# Substitutions in a minibinder against a bacterial ester cyclase

The target is an ester cyclase from Bacteria, and the binder is a designed minibinder of 85 residues. Structures and binding effects alike are computed predictions here; none has been measured.

Target sequence: MSRDNATIVRQFVDDVITQGNIEAAGKYIWEDVVEQVPLPGQGPGLEGLKDILRAMRTGFPDIVFSIQEQITEHDKVASRFEWTGTHNGEFLGIPATGRPVRVWGIVIDRLEEGRIKDTRIIMDTMSLMGQLGVLPPPPTP

Starting binder sequence: ELEIDVDEFLREMEGFDLSDPADRAAFKAEFDKVKARVEAADSVHFVYSDGDSFVFPPIRAIGFLAFLAYFKVPLSRSLRARLRR

Structure prediction before any mutation:
């Protein structure tokens, strides 16, 4: 039943992303996981994903990642999420701004034997950058 | 004030594959050179090849440059007009 897969994804998000137990990611994710929509600078596999999670926690030490709803079909779990944090560290070269952010997105995880084997994610990156104050103003006439 | 041509900066930063560790290091070295110039300035005047321009203080300028370099979004004039909805 795919219900167990949805629970695994929720446990991963809480344990690894929100609680920051990044070294425990292998409990939920295969070492050779494929991220089909990598963030800039994300390396391959589980280690690349852990590096991105570390970078996010460095930039937003108080990150909270909340799953708002899930839909399951066969071996896939689609999760609509929202994460929050305060930009109190450097993130992707952007110096700390002190600004709070709230960012939504959707991730689709495919699980094999109770661990994520491939994943693809989209989040509202333009809104994130706008909340951080780094987007340019509209062009003048 | 420091002037930066946005389109030229984007071209300078295009040659890096950030999934490659050596390219990440080279990318960071190039970015840090621009960041140091920005940090030494009172303000940054960004200019596009189409004549559009704006001024940011140093911290916002670094953030904008980092966004351009990491996400490689050209932010055309029409797209910039749509961002402030």
């Amino acid at each position: 039943m795919s219900r167990d897969n949805a629970t695994i994804v929720r446990q991963f998000v809480d344990d690894v992303i929100t609680q920051g137990n990044i070294e425990a990611a292998g409990k939920y994710i295969w070492e050779d996981v494929v991220e089909q929509v990598p963030l800039p600078g994300q390396g391959p596999g589980l280690e690349g994903l852990k590096d991105i999670l570390r970078a996010m926690r460095t930039g937003f030490p108080d990150i909270v990642f909340s799953i708002q709803e899930q839909i399951t079909e066969h071996d896939k779990v689609a999760s609509r999420f929202e994460w929050t944090g305060t930009h109190n560290g450097e993130f992707l070269g952007i110096p700390a701004t002190g600004r709070p952010v709230r960012v939504w997105g959707i991730v689709i995880d495919r699980l094999e034997e109770g661990r994520i084997k491939d994943t693809r994610i989209i989040m509202d990156t333009m809104s994130l950058m706008g909340q951080l104050g780094v987007l340019p103003p509209p062009p003048t006439p | 004030e420091l002037e930066i041509d946005v389109d030229e900066f984007l071209r300078e930063m295009e040659g890096f594959d950030l999934s490659d560790p050596a390219d990440r290091a080279a990318f960071k070295a190039e970015f840090d050179k621009v960041k140091a110039r920005v940090e030494a300035a009172d303000s940054v005047h960004f200019v596009y090849s189409d004549g559009d321009s704006f001024v940011f203080p140093p911290i916002r300028a670094i953030g904008f440059l980092a966004f351009l370099a990491y996400f490689k979004v050209p932010l055309s004039r029409s797209l910039r007009a749509r961002l402030r909805r």

## The site and the starting interface

The target's binding surface combines three loop segments, P40–P44, E90–A96 and G133–P139, with one helix that offers T125, M126 and M129. It is rich in proline and glycine, largely nonpolar, and has an acidic residue at E90.

Binder helix 3 supplies most of the starting contacts. Y70 and F71 pack on P40 and L92, with F71 also reaching T125 and M129. F67 covers M126, M129 and L135, while A66 sits on I94 and I62 on P95. R60 hydrogen-bonds to the backbone of G133. Elsewhere, K35 on helix 2 forms a salt bridge with E90, L18 packs on G41, and L83 packs on L135. Each mutant below is compared with the running best, which at first is this design.

## A22E

The first mutant replaces a small alanine on binder helix 2 with glutamate. It is predicted to leave binding essentially unchanged, and the running best stays as it is. Neither A22 nor E22 has a steady contact with the target, so the new charge probably has nothing there to help or hinder.

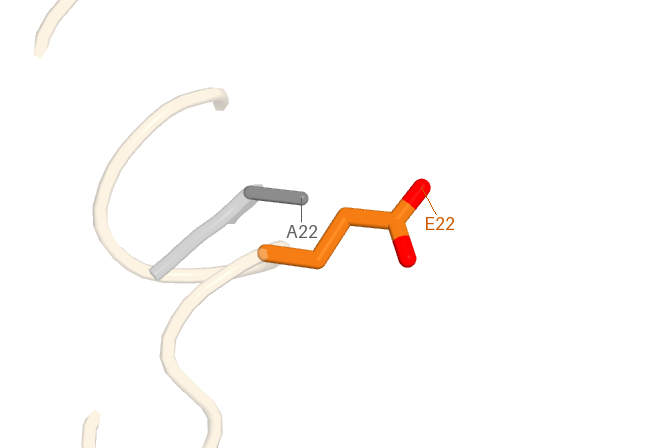
Close-up of A22E, with the old side chain in gray and the new one in orange; no target residue is close enough to be drawn. In every panel, a dashed line is a polar contact in that particular model; the discussion ignores those that don't recur across predictions.

## I59K

This substitution exchanges a nonpolar isoleucine on helix 3 for a lysine. The mutant is predicted to improve binding by a large margin and becomes the running best. I59 makes no steady contact, whereas K59 packs on the target's P95 and hydrogen-bonds to the backbone of A96. Lysine probably suits this edge because it joins a long aliphatic chain to a polar end. R84 also gains packing on P139.

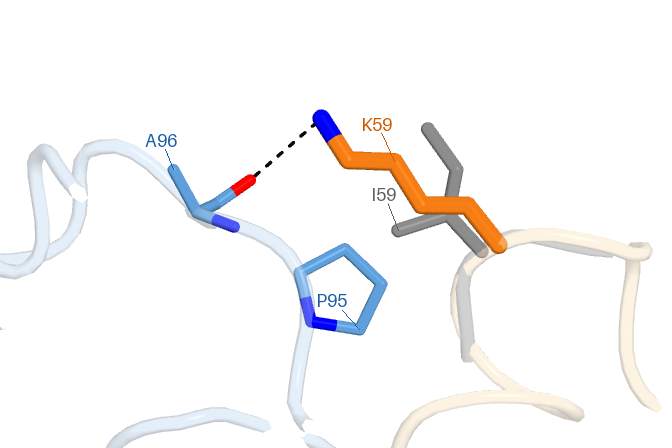
Close-up of I59K, with the target's P95 and A96.

## R60E, Y70F and R84Q

Three substitutions come together, two on helix 3 and R84Q on strand 4. The mutant scores far below the running best and is set aside. F70 keeps the packing of Y70 on P40 and L92. E60 makes only a glancing contact with G133, though it removes a positive charge from near the target's R99. Q84 retains P138 but loses P136, P137, P139 and a hydrogen bond to the backbone of P137. The shorter, uncharged side chain may explain that local loss, but the overall drop cannot be assigned to one edit.

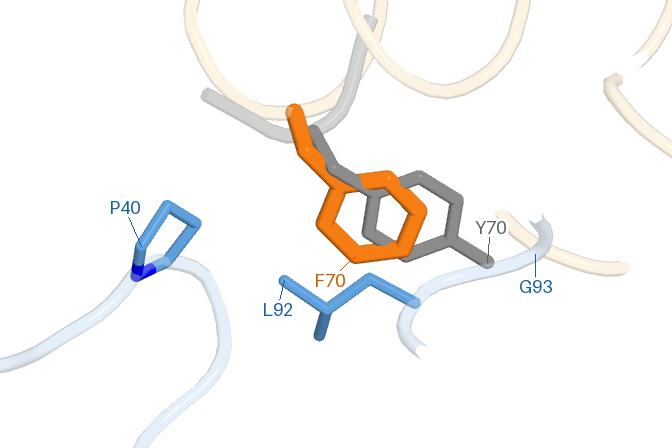
Close-up of Y70F, with the target's P40, L92 and G93.

## F56Y, G63Y and A66K

This mutant adds a hydroxyl at F56 on strand 3, and puts larger side chains at G63 and A66 on helix 3. It is expected to be a far weaker binder, so the running best is retained. Before the change, F56 packs on V134, L135 and P137, A66 packs on G93 and I94, and G63 lies close to I94, P95 and V134. Afterwards the model finds no trustworthy placement for the binder. Added bulk at the two small positions is a plausible cause, but the edits are not separated.

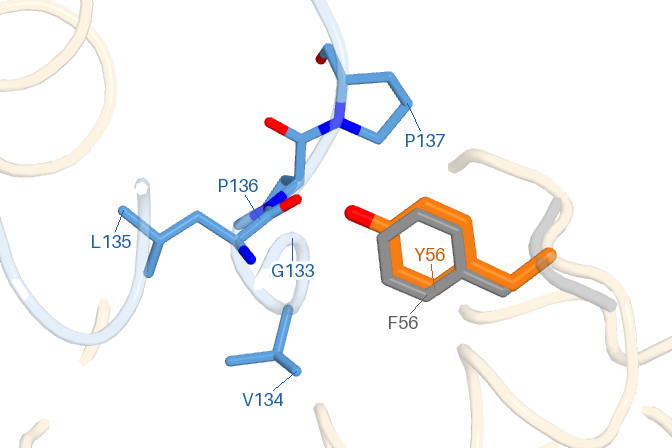
Close-up of F56Y, laid onto the earlier design's pose, with the target's G133, V134, L135, P136 and P137.

## S19R, F31N and I62M

Here a loop serine becomes arginine, a helix 2 phenylalanine becomes asparagine, and a helix 3 isoleucine becomes methionine. The mutant is predicted to impair binding severely and is not carried forward. R19 gains nothing firm near Q42, and N31 loses the slight contact of F31 with G93. M62 only grazes P95, where I62 packs properly; K59 also leaves P95, and L83 leaves L135. Weaker nonpolar cover around P95 may contribute, though the trio hides each share.

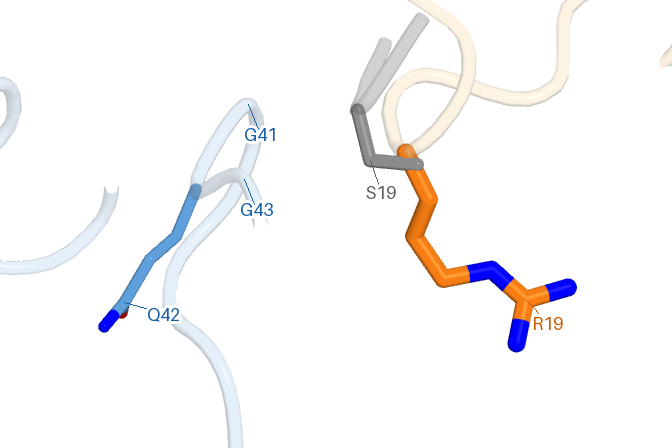
Close-up of S19R, with the target's G41, Q42 and G43.

## D17Q, K28E and S76P

These substitutions alter a loop residue, a helix 2 residue and another loop residue. The mutant is plainly the stronger binder by prediction, and all three edits enter the running best. None of the positions has a steady target contact before or after. Nearby, R77 gains packing on P139 and a hydrogen bond to the backbone of T140, and R80 also packs on P139, while R84 leaves P138 and P139. The contacts thus move rather than simply grow, and they do not show which edit matters.

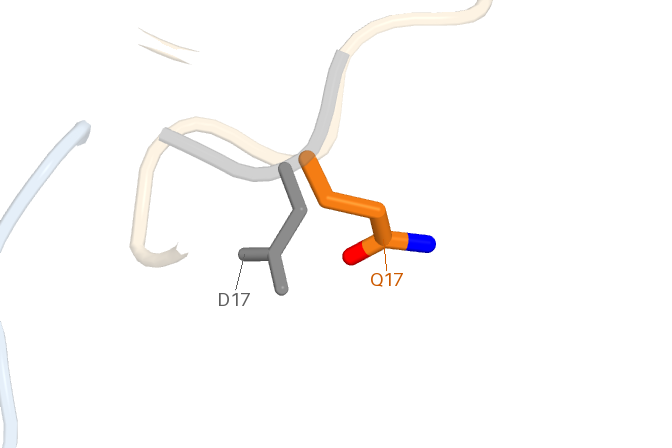
Close-up of D17Q; no target residue is close enough to be drawn.

## F64I

On helix 3, a phenylalanine gives way to the smaller, non-aromatic isoleucine. This single substitution is predicted to diminish binding by a large margin, and F64 is kept. F64 packs on P136, but I64 meets V134 instead as the pose shifts. F54 loses P136 and P137, and D52 loses P139. R24 and R82 gain contacts that evidently do not compensate in the prediction. The likely reason is that isoleucine lacks the broad aromatic face that phenylalanine offers to proline.

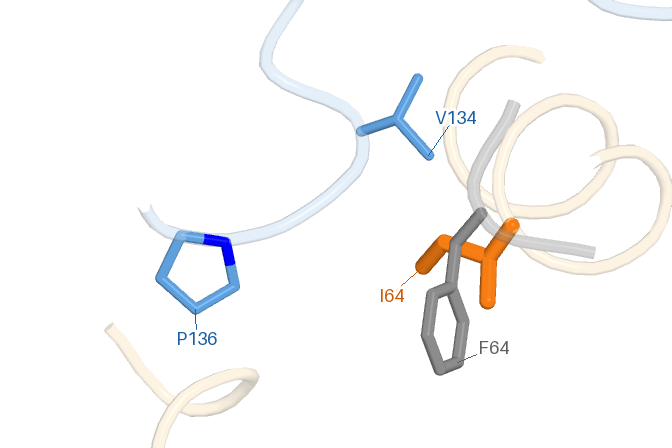
Close-up of F64I, with the target's V134 and P136.

## F54I

The same exchange is made on strand 3. It too is expected to give a far weaker binder, leaving the running best in place. F54 packs on P136 and P137, whereas I54 has no steady contact. The pose shifts, and D52, F56 and K59 lose packing on P139, P137 and P95 respectively. New contacts from L18, F64 and R82 do not rescue the score. Loss of aromatic surface again offers a simple explanation.

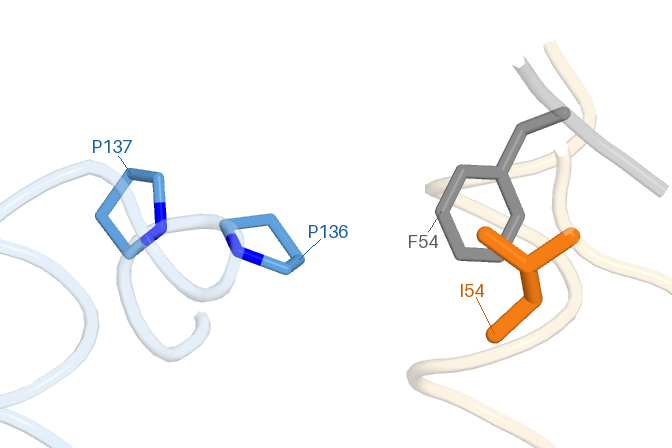
Close-up of F54I, with the target's P136 and P137.

## A25E, D52S and R60Q

This mutant changes one residue each on helix 2, strand 3 and helix 3. It scores below the running best and is dropped. Position 25 has no steady contact in either form. S52 loses the packing of D52 on P139, and Q60 only brushes R99 and G133, without R60's hydrogen bond to the G133 backbone. F56 gains V134 and P136, but R77 and R80 lose their contacts with the end of the target. The shorter, neutral Q60 may hold the loop less well, although the result belongs to the set.

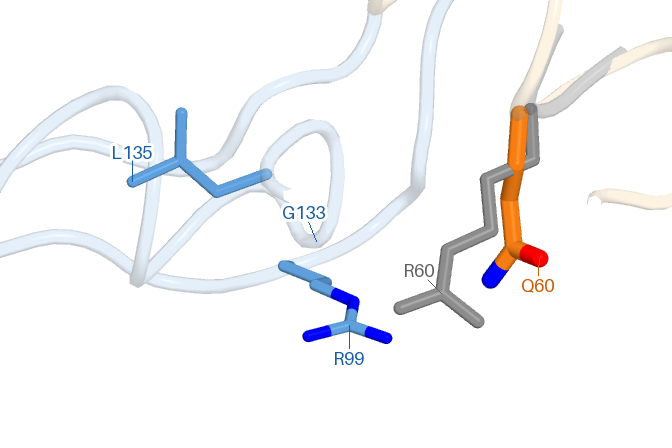
Close-up of R60Q, with the target's R99, G133 and L135.

## G63D

A single substitution places an acidic side chain at a glycine on helix 3. The mutant is predicted to impair binding greatly, and the glycine stays. G63 lies lightly against I94, P95 and V134. In a different pose, D63 packs on L92 but sits near the target's E90. Two negative charges close together are unfavorable, which probably contributes, as may the added size.

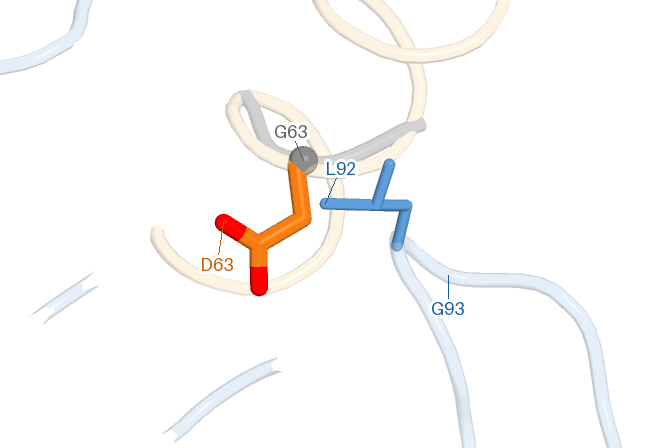
Close-up of G63D, the old binder laid onto the new pose, with the target's L92 and G93.

## D52T, F56Y and R60E

Two strand 3 residues and one helix 3 residue change together. The mutant scores far below the running best, which remains unchanged. Y56 gains hydrogen bonds to the backbone of V134 and L135 and packs on V134 and P136, but gives up P137. T52 has no steady contact, and E60 replaces a hydrogen bond to the G133 backbone with a slight touch. F54 also leaves P137, and R77 leaves P139 and T140. Extra hydrogen bonds at 56 therefore do not offset the combined losses.

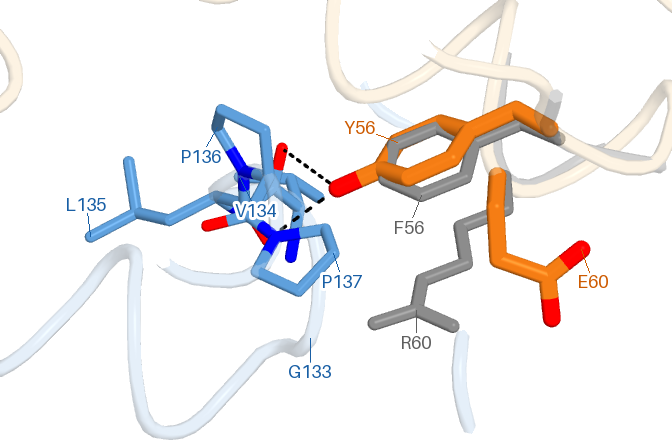
Close-up of F56Y and R60E, with the target's G133, V134, L135, P136 and P137.

## Q17D, D52S and F56R

One edit restores the starting aspartate in the loop, and two alter strand 3. The mutant is expected to be a far weaker binder and is rejected. Position 17 remains without contact, and S52 loses P139. R56 trades packing on P137 for a salt bridge with E90. The pose shifts, F54 loses both prolines, and K59 loses P95. The attraction between opposite charges seems not to repay the lost nonpolar packing, though the edits remain entangled.

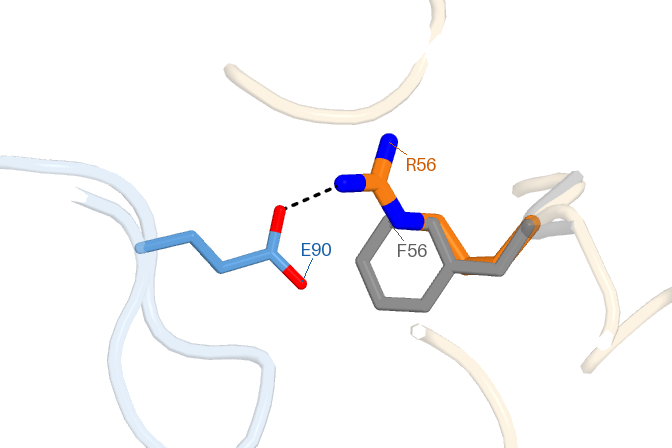
Close-up of F56R, the old binder laid onto the new pose, with the target's E90.

## G63P, F71L and L83R

The next mutant puts proline and leucine on helix 3 and arginine on strand 4. It is predicted to diminish binding drastically, and the running best stands. F71 packs on P40, L92, T125 and M129, and L83 packs on P136, before the changes; afterwards no placement can be trusted. Proline tends to disrupt helices, so G63P is a reasonable suspect, but the loss of an aromatic ring or the new charge could also contribute.

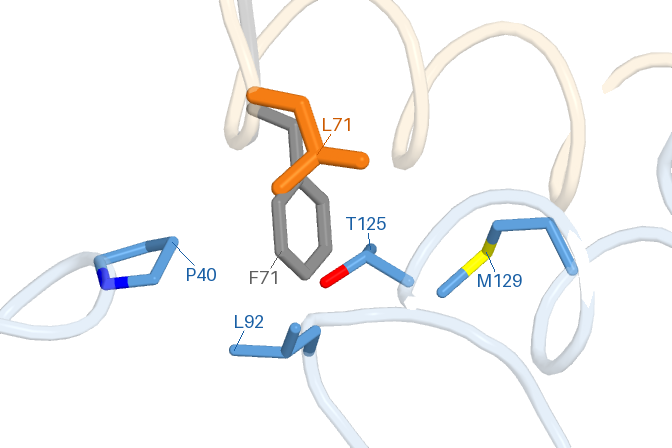
Close-up of F71L, with the target's P40, L92, T125 and M129.

## R24K, D32G and A81L

Two substitutions fall on helix 2 and one on strand 4. The mutant is predicted to improve binding clearly, and all three edits are carried forward. Yet K24 only brushes G41, where R24 hydrogen-bonds to its backbone, and neither G32 nor L81 has a steady contact. D52, L75 and R77 also lose packing on the proline-rich loop. The contacts do not explain this gain.

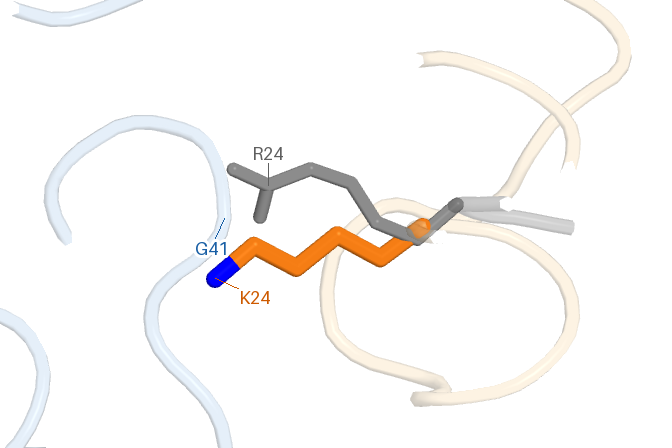
Close-up of R24K, with the target's G41.

## K24R, K59R and F64I

This mutant restores arginine at position 24 and changes two helix 3 residues. It scores below the running best, so none of the edits is kept. R24 regains its hydrogen bond to the G41 backbone. R59 keeps the one to A96 but loses packing on P95, and I64 touches V134, L135 and P136. F54 loses P136, while R60 comes near the like-charged R99. The smaller I64 may again weaken the aromatic cover, but K59R could share the cost.

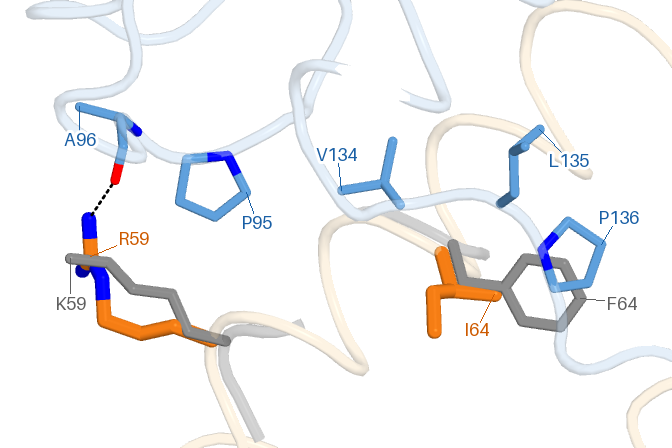
Close-up of F64I and K59R, with the target's P95, A96, V134, L135 and P136.

## M13F, A26K and F56E

Substitutions on helix 1 and helix 2 accompany an acidic replacement on strand 3. The mutant is predicted to impair binding by a large margin and is discarded. Positions 13 and 26 have no steady contact in either form. F56 packs on P137, but E56 scarcely meets it, and R77's new packing on P139 does not make up the difference. A charged side chain is probably a poor replacement for an aromatic one against proline.

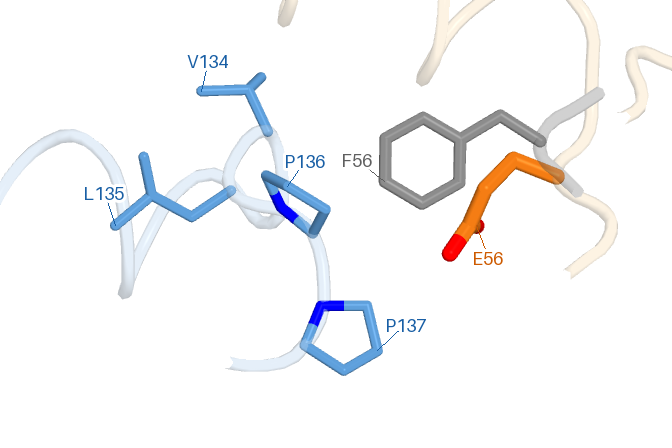
Close-up of F56E, with the target's V134, L135, P136 and P137.

## The resulting design

The overall best is the mutant that introduced R24K, D32G and A81L, which also carries I59K, D17Q, K28E and S76P. It is predicted to bind far better than the starting design, with a confidently modelled interface.

Final binder sequence: ELEIDVDEFLREMEGFQLSDPADKAAFEAEFGKVKARVEAADSVHFVYSDGDSFVFPPKRAIGFLAFLAYFKVPLPRSLRLRLRR

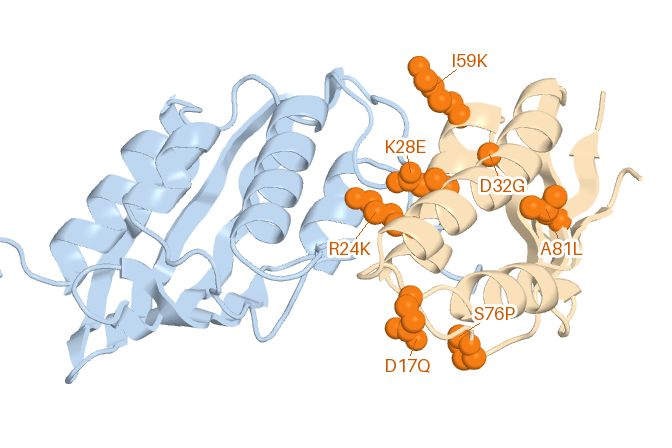
The whole final complex, with the target in pale blue, the binder in pale orange and the side chains that differ from the start as orange spheres.

## What this target wants from a binder

The predictions favor aromatic cover over the proline-rich loop. F54 and F64 pack on P136, and changing either alone to isoleucine is costly. F56 packs on P137; tyrosine, arginine and glutamate all appear there in losing mutants, always with other edits, so phenylalanine is favored but not proven essential.

At position 59, lysine is clearly preferred to isoleucine, pairing contact with P95 and a hydrogen bond to the A96 backbone. Arginine keeps only the latter, in a mixed mutant. R60 is best left alone, since glutamate and glutamine both occur in weaker mutants, though never by themselves.

G63 should stay small. Aspartate alone is harmful, and tyrosine and proline appear in mutants that lose a reliable pose. Nearby, A66 and I62 fit G93, I94 and P95, while F67, Y70 and F71 cover the nonpolar surface from P40 to M129; evidence from substitutions here is either mixed or absent. K35 suits the acidic E90, but it is never varied.

Finally, contact counting has limits. Two helpful sets of edits lie at positions with little or no steady contact, and their benefit cannot be divided among their members. The predictions favor protecting the aromatic and proline contacts first, avoiding acidic groups near E90 and bulk at G63, and testing the remote substitutions one by one.